User: The target is a bacterial carrier domain-containing protein: MGHAGRVRATFLDLVQTSDAAPPPDPFVRDIVDILRRVSRLPIEPTLDSELLADLGFDSLQVLELVGEIEDHFKITVPPNDLARVRTVAQVAAEVRALVATPERRA

The starting binder is a nanobody: QVQLQESGGGLEQAGDSLRLSCAASGLTVRDYTMGWFRQAPGKEREFVAYIRPGSDSTYYTNSVKGRFTISRDNAKNTVYLQMNSLKPEDTAVYYCARINPEAWFINSDEDNYWGQGTQVTVSS

In silico complex, binder last:
């Protein structure tokens, strides 16, 4: 567990703490909502959930996920950018980086 | 000996329509997820549309939704991309592919079969 400057909690602290934690990261909440819509199955994603192995997605549903993410966050996801991430946490981190990059705003 | 041969590309003006064809040999298009990708100059190849076997469920990248339609004719073993309301940003080489949906990397050279491409150029 780290305490880095003005950040009160790390991503891991939000998952593991029993104290009154800040509300879940809005990026993570929105991505989980999108995952549920794309899956069309009743899933309960966690940060460590792997899209294929744990949530039953195939690579075509990952394309659908990319499209939904672009629409929701008003960004353009570079081709193949999400091909190397496996978990919900990794997807959230990549999306956060894209939103912070001005040339990726749609 | 899988071969995918695209045809139908050409020079168009914005607002025009164009239909691309992908004739397959060595595979039966009915049995596989088939798709279209495109590569504009200086850019990475990007997904355009796919059609699944069985259900014929389709999906489109956001920039083409409502304008492009993927379909297939199983009797002719051919996949089509109907492109309506063309825009200059649709200018690219268009590739037909047999997609392996179990591969994590949809745009994989090693997991997909690719055609040679057909050029579509849209002027304003």
């Amino acid at each position: 567990m780290g305490h880095a400057g003005r950040v009160r909690a790390t991503f891991l602290d939000l998952v593991q703490t029993s104290d009154a934690a800040p509300p879940p990261d809005p990026f993570v909440r929105d991505i989980v909502d999108i995952l549920r819509r794309v899956s069309r199955l009743p899933i309960e994603p966690t940060l460590d959930s792997e899209l294929l192995a744990d949530l039953g997605f195939d690579s075509l549903q990952v394309l659908e996920l990319v499209g939904e993410i672009e629409d929701h966050f008003k960004i353009t996801v570079p081709p193949n950018d999400l091909a190397r991430v496996r978990t919900v946490a990794q997807v959230a981190a990549e999306v956060r980086a894209l939103v912070a990059t001005p040339e990726r705003r749609a | 000996q899988v071969q995918l041969q695209e045809s139908g590309g050409g020079l168009e003006q914005a607002g025009d329509s164009l239909r691309l064809s992908c004739a397959a040999s060595g595979l039966t298009v009915r049995d596989y997820t088939m798709g279209w990708f495109r590569q504009a100059p200086g850019k990475e190849r990007e997904f355009v549309a796919y059609i699944r076997p069985g259900s014929d469920s389709t999906y489109y990248t956001n920039s083409v939704k409502g304008r492009f339609t993927i379909s297939r004719d199983n009797a002719k073993n051919t996949v089509y991309l109907q492109m309506n309301s063309l825009k200059p940003e649709d200018t690219a080489v268009y590739y037909c592919a047999r997609i392996n949906p179990e591969a994590w990397f949809i745009n994989s050279d090693e997991d997909n079969y690719w055609g040679q491409g057909t050029q579509v150029t849209v002027s304003s």

How does it sit on the target?

Model: The structures and binding outcomes here all come from computation, with nothing measured. Numbering runs sequentially along each chain, without an antibody scheme.

The nanobody covers a mostly helical surface. Its Thr33 in CDR1, Tyr50 and Arg52 in CDR2, and Ile99, Pro101 and Ile106 in CDR3 surround target Leu60, while Phe47, Tyr50 and Ile106 meet target Leu63. Binder Trp104 and Phe105 lie around target Ala83.

Polar contacts border these patches. Binder Arg52 pairs with target Asp58, the CDR3 backbone hydrogen-bonds to target Ser59, and binder Tyr50 and Tyr59 bond to target Glu64. From the framework, Glu44 reaches target Asn80, and Asn62 reaches target Gly67, Glu70 and Asp71.

User: Each step builds on the best design so far and is compared with it. Is p.Pro101Tyr predicted to be an improvement?

Model: No, it is a large step backward. Binder Pro101 rests on target Leu60, with its backbone hydrogen-bonded to target Ser59. The variant has no reliable pose, perhaps because a bulky ring fits poorly where the loop runs so close to the target.

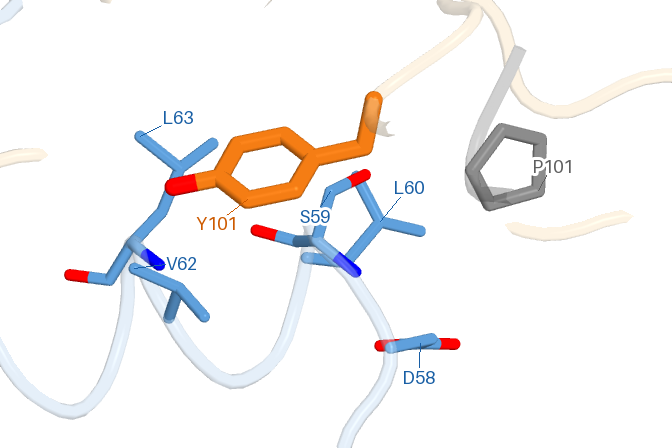
The p.Pro101Tyr variant is laid onto the earlier pose near target Asp58, Ser59 and Leu60, with the old side chain gray, the new one orange and target residues blue. Throughout, dashed lines are the polar contacts of just the one model drawn; only those that persist from model to model count as bonds in the text.

User: Is p.Tyr59Val expected to bind less well?

Model: Yes, much weaker binding is expected. Binder Tyr59 lies against target Glu64 and hydrogen-bonds to its backbone. Valine is short and has no hydroxyl, so it probably cannot span that gap, and the model finds no convincing placement.

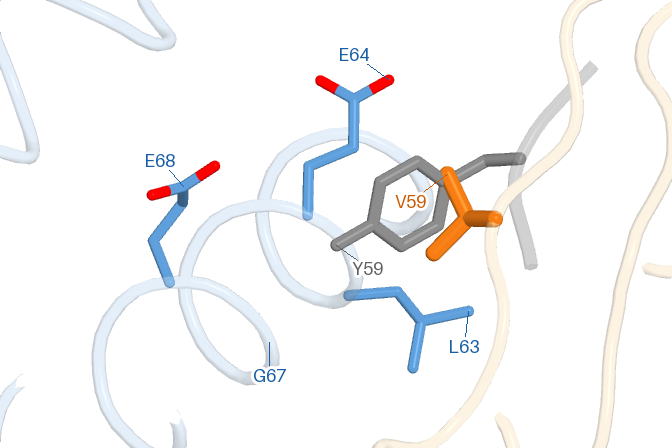
The p.Tyr59Val replacement is shown with target Leu63, Glu64, Gly67 and Glu68.

User: Does p.Arg52Gly impair predicted binding?

Model: Yes, severely. Binder Arg52 forms a salt bridge with target Asp58 and covers part of target Leu60. Glycine removes the side chain and may loosen CDR2 as well. With the pose now uncertain, these effects cannot be separated.

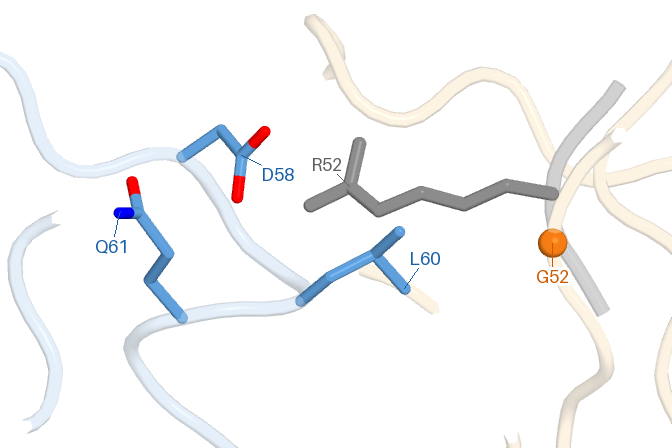
The p.Arg52Gly replacement is shown with target Asp58, Leu60 and Gln61.

User: Would p.Asn100Leu/p.Pro101Asn be a stronger or a weaker candidate?

Model: Far weaker, the model suggests. Binder Asn100 only grazes target Ser59, while Pro101 bonds to it and touches target Leu60. No dependable pose emerges. The pair may reshape this stretch of CDR3, but neither replacement can be singled out.

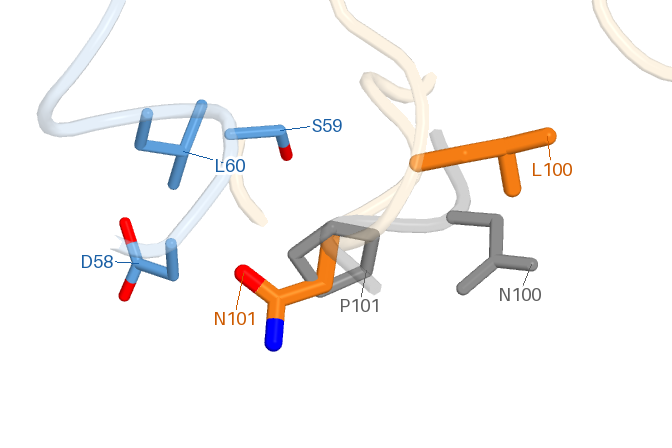
The p.Asn100Leu/p.Pro101Asn pair appears beside target Asp58, Ser59 and Leu60.

User: Is p.Tyr59Phe/p.Ile99Pro predicted to do better?

Model: No, it does far worse. Phenylalanine keeps the ring of binder Tyr59 but lacks the hydroxyl that can bond to the backbone of target Glu64. Proline constrains the start of CDR3, where Ile99 touches target Leu60. Either could explain why the complex is no longer well defined.

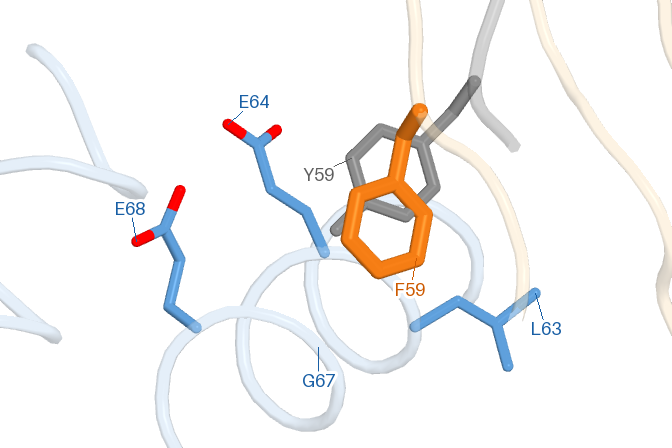
The p.Tyr59Phe replacement is shown with target Leu63, Glu64, Gly67 and Glu68.

User: Is weaker binding predicted for p.Tyr50Lys?

Model: Yes, the predicted loss is large. Binder Tyr50 lays its ring on target Leu60 and Leu63 and hydrogen-bonds to target Glu64. Lysine could in principle pair with that glutamate, but a flexible, charged chain is probably a poor cover for the leucines. The variant cannot be placed with confidence.

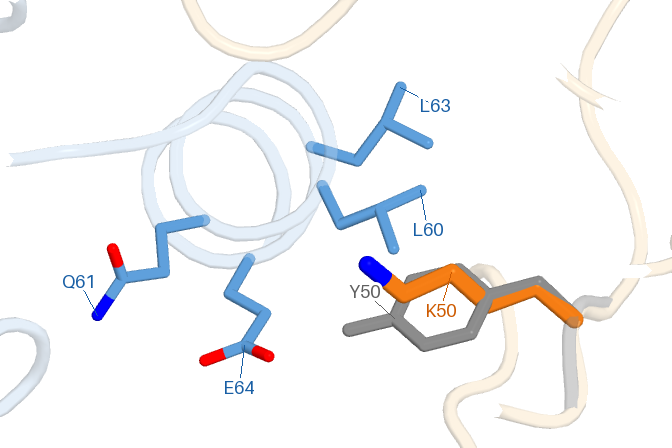
The p.Tyr50Lys variant is laid onto the earlier pose near target Leu60, Leu63 and Glu64.

User: Does p.Glu102Arg/p.Phe105Asn harm binding in the model?

Model: Yes, predicted binding is impaired. Binder Glu102 has no lasting contact with the target, while Phe105 leans on target Asn80 and Ala83. The pair reverses a charge and removes a ring at once, and the resulting pose is too uncertain to show which matters.

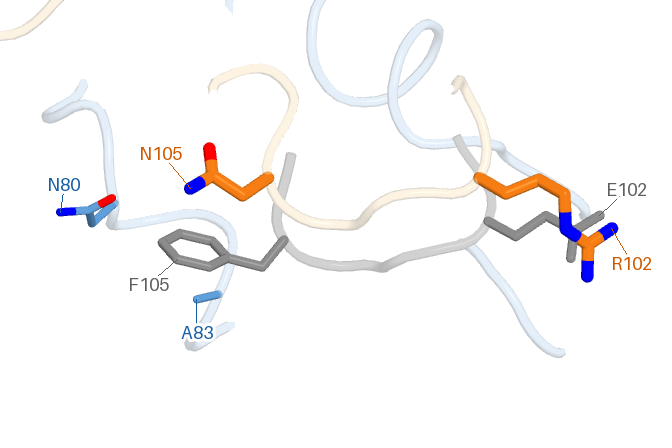
The p.Glu102Arg/p.Phe105Asn pair is shown with target Asn80 and Ala83.

User: Is p.Pro101Glu/p.Ile106Pro a stronger or a weaker prospect?

Model: Stronger, by the prediction, and it becomes the best design so far. Binder Glu101 keeps the backbone-to-backbone bond with target Ser59 and the contact with target Leu60. Pro106 stays on target Ser59 and Leu63 but leaves Leu60. The backbone of binder Asn100 now bonds to target Ser59, and Phe105 reaches target Val62.

There are apparent costs: Glu101 sits near the like charge of target Asp58, and binder Arg52 loses its salt bridge to that residue. Moving the proline may seat the loop well enough to outweigh them, though neither replacement can take the credit alone.

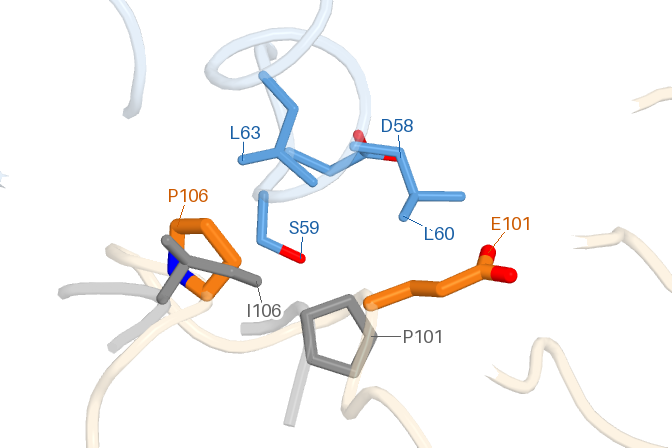
The p.Pro101Glu/p.Ile106Pro pair appears with target Asp58, Ser59, Leu60 and Leu63.

User: Is p.Ile99Val/p.Pro106Val predicted to improve on that design?

Model: No, it is a major setback. Valine shortens binder Ile99, which touches target Leu60, and removes the rigid ring of Pro106 over target Ser59 and Leu63. No trustworthy pose remains. Both new residues are nonpolar, so hydrophobicity alone seems insufficient here.

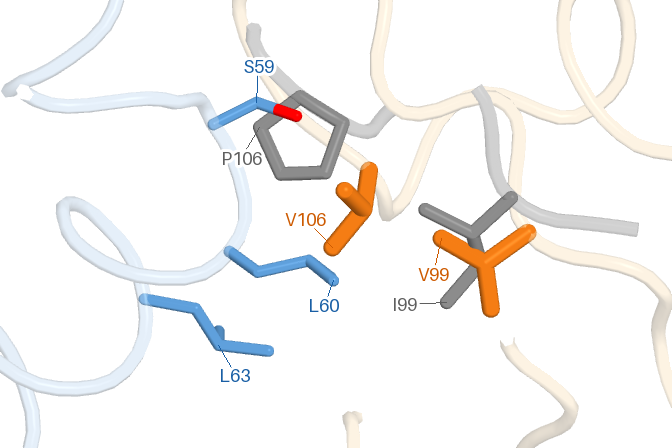
The p.Ile99Val/p.Pro106Val pair is shown with target Ser59, Leu60 and Leu63.

User: Is p.Trp104Leu expected to bind less well?

Model: No, comparable binding is expected, and the best design so far stands. Binder Trp104 contacts target Leu52 and Arg86 and hydrogen-bonds to the backbone of target Ala83. Leucine merely brushes Leu52 and Ala83, and binder Phe105 loses target Val62. That the outcome changes so little suggests the tryptophan's contacts add little net benefit.

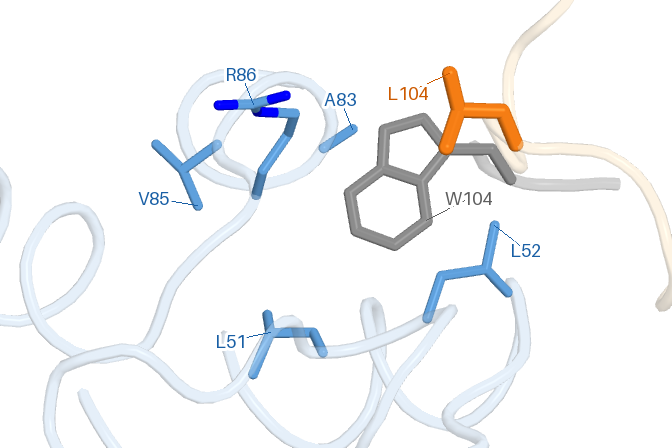
The p.Trp104Leu replacement is shown with target Leu51, Leu52, Ala83, Val85 and Arg86.

User: Does p.Tyr50Glu/p.Asn107Leu impair predicted binding?

Model: Yes, greatly. Glutamate in place of binder Tyr50 would put a negative charge by target Leu60, Leu63 and the acidic Glu64. Binder Asn107, in CDR3, now rests on target Asn80 and hydrogen-bonds to it, a bond leucine's side chain cannot make. Both may contribute, and the pose is unresolved.

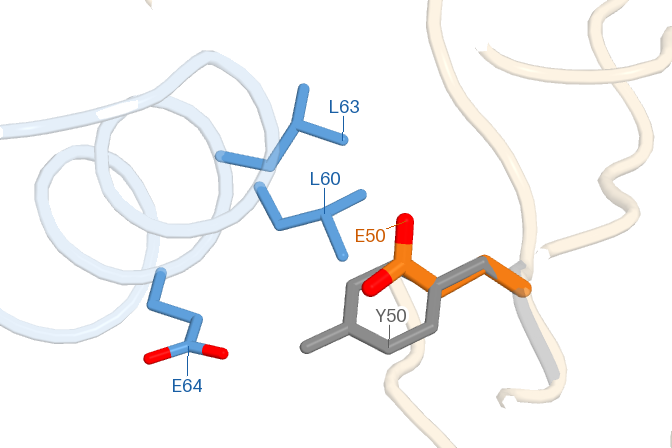
The p.Tyr50Glu replacement is laid onto the earlier pose near target Leu60, Leu63 and Glu64.

User: Would p.Trp104Ile/p.Asn107Leu be a stronger or a weaker candidate?

Model: Weaker, according to the model. Binder Ile104 keeps only target Leu52 from the tryptophan's contacts, and Leu107 trades the bond to target Asn80 for contact with target Pro79. Binder Asn62 also loses its bond to target Asp71, and Phe105 leaves target Val62. Since leucine is tolerated at 104, suspicion falls on position 107, although isoleucine's different branching could matter too.

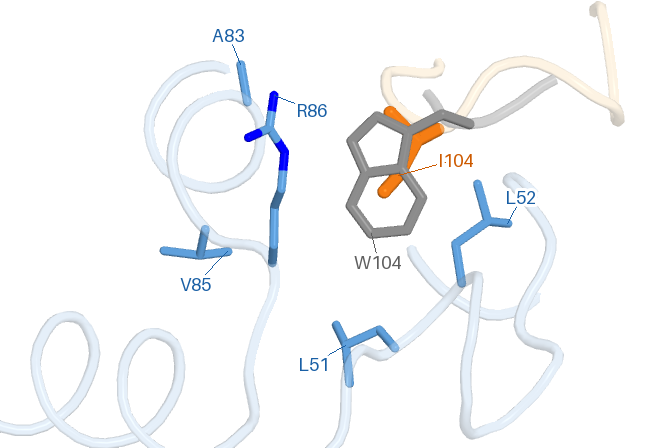
The p.Trp104Ile replacement is shown with target Leu51, Leu52, Ala83, Val85 and Arg86.

User: Is p.Asn107Gln predicted to be an improvement?

Model: No, it is a step backward. Glutamine keeps the amide with which binder Asn107 bonds to target Asn80 but carries it one carbon farther out. The binder no longer settles into a clear pose, which suggests that length matters here as well as polarity.

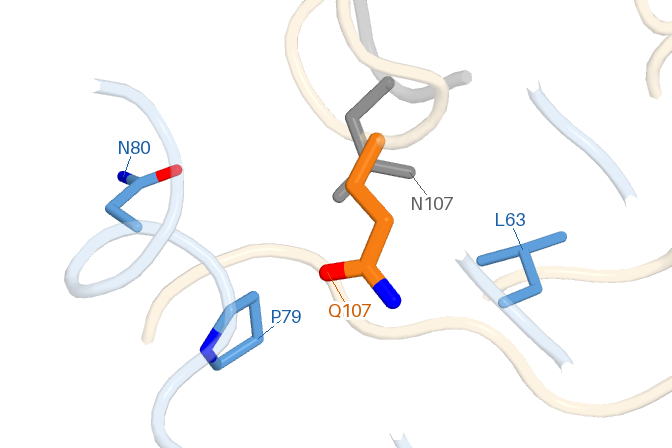
The p.Asn107Gln replacement appears with target Leu63, Pro79 and Asn80.

User: Is weaker binding expected from p.Thr33Asp/p.Pro106Thr?

Model: Yes, far weaker binding is predicted. Binder Thr33 touches target Leu60, where a charged aspartate would be costly to bury. Threonine at 106 would free the backbone and bring a hydroxyl near target Ser59 and Leu63. Without a credible pose, either explanation remains an inference.

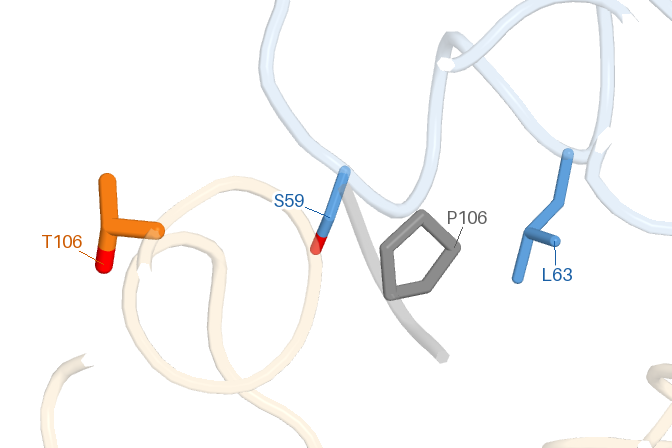
The p.Pro106Thr replacement is laid onto the earlier pose near target Ser59 and Leu63.

User: Does p.Tyr50Glu/p.Tyr59Trp harm binding in the model?

Model: Yes, badly. The binder gives up both tyrosines that bond to target Glu64, along with the ring over target Leu60 and Leu63. Glutamate may repel Glu64, and tryptophan is larger, with its hydrogen-bond donor differently placed. The arrangement of the complex becomes doubtful.

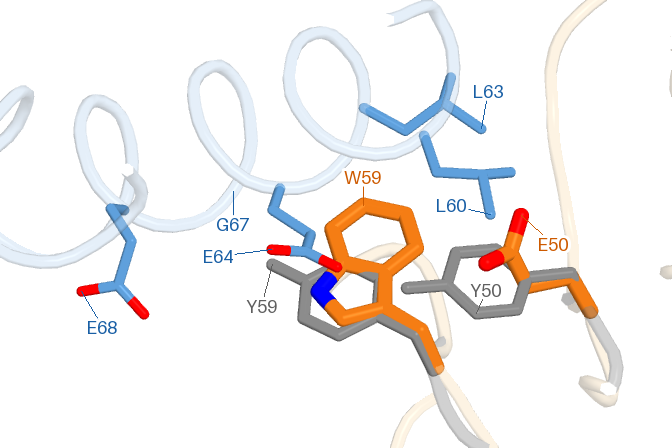
The p.Tyr50Glu/p.Tyr59Trp variant is laid onto the earlier pose near target Leu60, Leu63, Glu64 and Gly67.

User: Is p.Thr33Asn/p.Tyr50His a stronger or a weaker prospect?

Model: Much weaker, the prediction says. Binder Thr33 and Tyr50 both touch target Leu60. Asparagine lacks threonine's methyl group, and histidine is shorter and more polar than tyrosine, so together they probably cover the leucine poorly and may miss target Glu64. No firm pose is found.

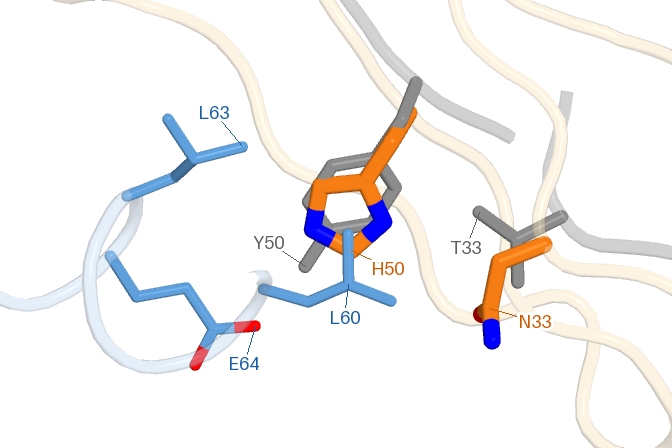
The p.Thr33Asn/p.Tyr50His pair is shown with target Leu60, Leu63 and Glu64.

User: Is p.Phe105Asn by itself predicted to be an improvement?

Model: Yes, and it is carried forward. Binder Phe105 touches target Val62, Asn80, Leu82 and Ala83, whereas asparagine touches only Ala83. However, binder Trp104 and Pro106 now reach target Val62, with Trp104 leaving target Arg86. The smaller residue may let its neighbours settle closer. The earlier loss with this replacement could reflect its partner, p.Glu102Arg, or the different loop it then sat in.

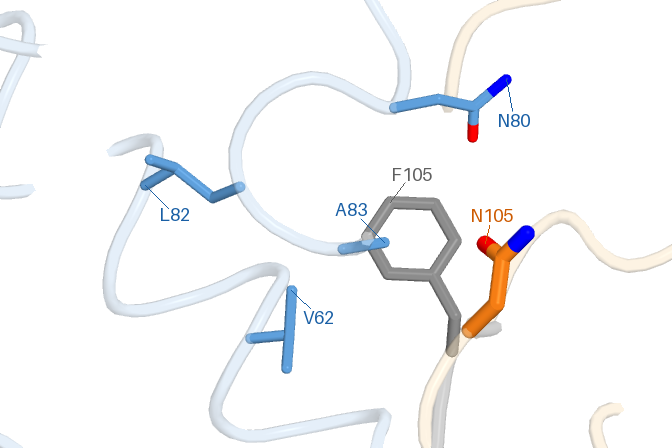
The p.Phe105Asn replacement is shown with target Val62, Asn80, Leu82 and Ala83.

User: Is p.Asn112His expected to bind less well?

Model: Yes, a large drop is expected. Neither residue at this CDR3 position holds a steady contact with the target. Binder Pro106 loses contact with target Ser59 and Asn107 stops resting on target Asn80, while the backbone of Ala103 gains a bond to Ser59. An indirect change in loop shape is plausible, but these shifts hardly explain the size of the loss.

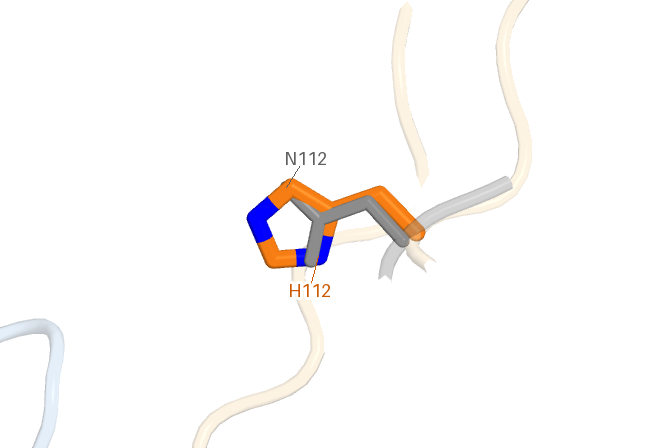
The p.Asn112His replacement is shown with no target residue close enough to draw.

User: Does p.Trp104Phe impair predicted binding?

Model: No, it improves it, giving a new best design so far. Binder Trp104 at this stage contacts target Leu51, Leu52, Val62 and Ala83 and bonds to the backbones of target Ala83 and Val85. Phenylalanine keeps that packing without the hydrogen bonds. A compact ring may fit this nonpolar patch more easily than tryptophan while filling it better than leucine or isoleucine, though those sat in an earlier design.

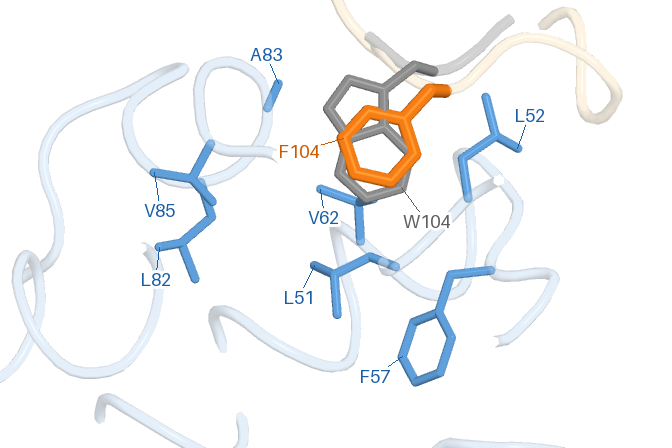
The p.Trp104Phe replacement appears with target Leu51, Leu52, Val62, Ala83 and Val85.

User: Which design is best overall?

Model: The one carrying p.Pro101Glu/p.Trp104Phe/p.Phe105Asn/p.Ile106Pro, all in CDR3. It is predicted to bind far better than the start, with a confidently modelled interface.

Its sequence is: QVQLQESGGGLEQAGDSLRLSCAASGLTVRDYTMGWFRQAPGKEREFVAYIRPGSDSTYYTNSVKGRFTISRDNAKNTVYLQMNSLKPEDTAVYYCARINEEAFNPNSDEDNYWGQGTQVTVSS

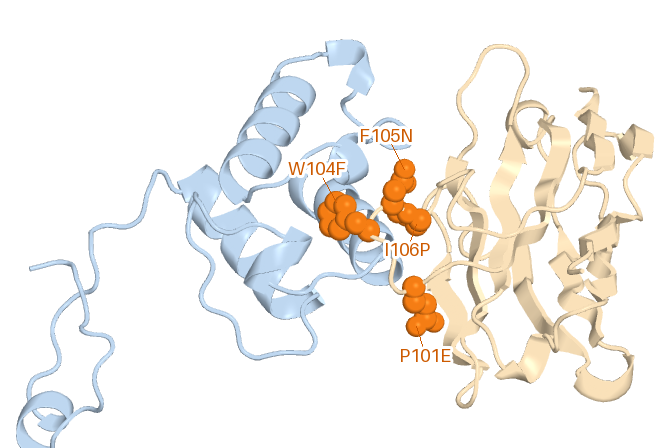
The whole final complex is shown with the target pale blue, the binder pale orange and the side chains that differ from the start as orange spheres.

User: What does this target want from a binder?

Model: The predictions favor close, largely nonpolar cover for target Leu60 and Leu63, supplied by binder Thr33, Phe47, Tyr50, Arg52, Ile99 and Pro106. Arg52 appears worth keeping even without its salt bridge. Beside target Glu64, they favor tyrosine at binder positions 50 and 59, although Tyr59 keeps only its packing in the final design.

In CDR3, they favor a backbone that hydrogen-bonds to target Ser59, with Glu101 and Pro106 as a pair. Position 104 does best with phenylalanine against target Leu51, Leu52, Val62 and Ala83, next to a small Asn105, and Asn107 provides a short amide for target Asn80. At the rim, binder Glu44 reaches target Asn80 and Arg84, and Asn62 bonds to target Glu70 and Asp71. These framework residues are never varied, so their contribution is uncertain.

The predictions argue against charge at binder position 50, valine at 59, glycine at 52, tyrosine at 101 and a longer side chain at 107. More tentatively, since the evidence comes from paired replacements, they disfavor added polarity at 33 and giving up Pro106. They also favor keeping Asn112, which seems to support the interface without steadily touching the target.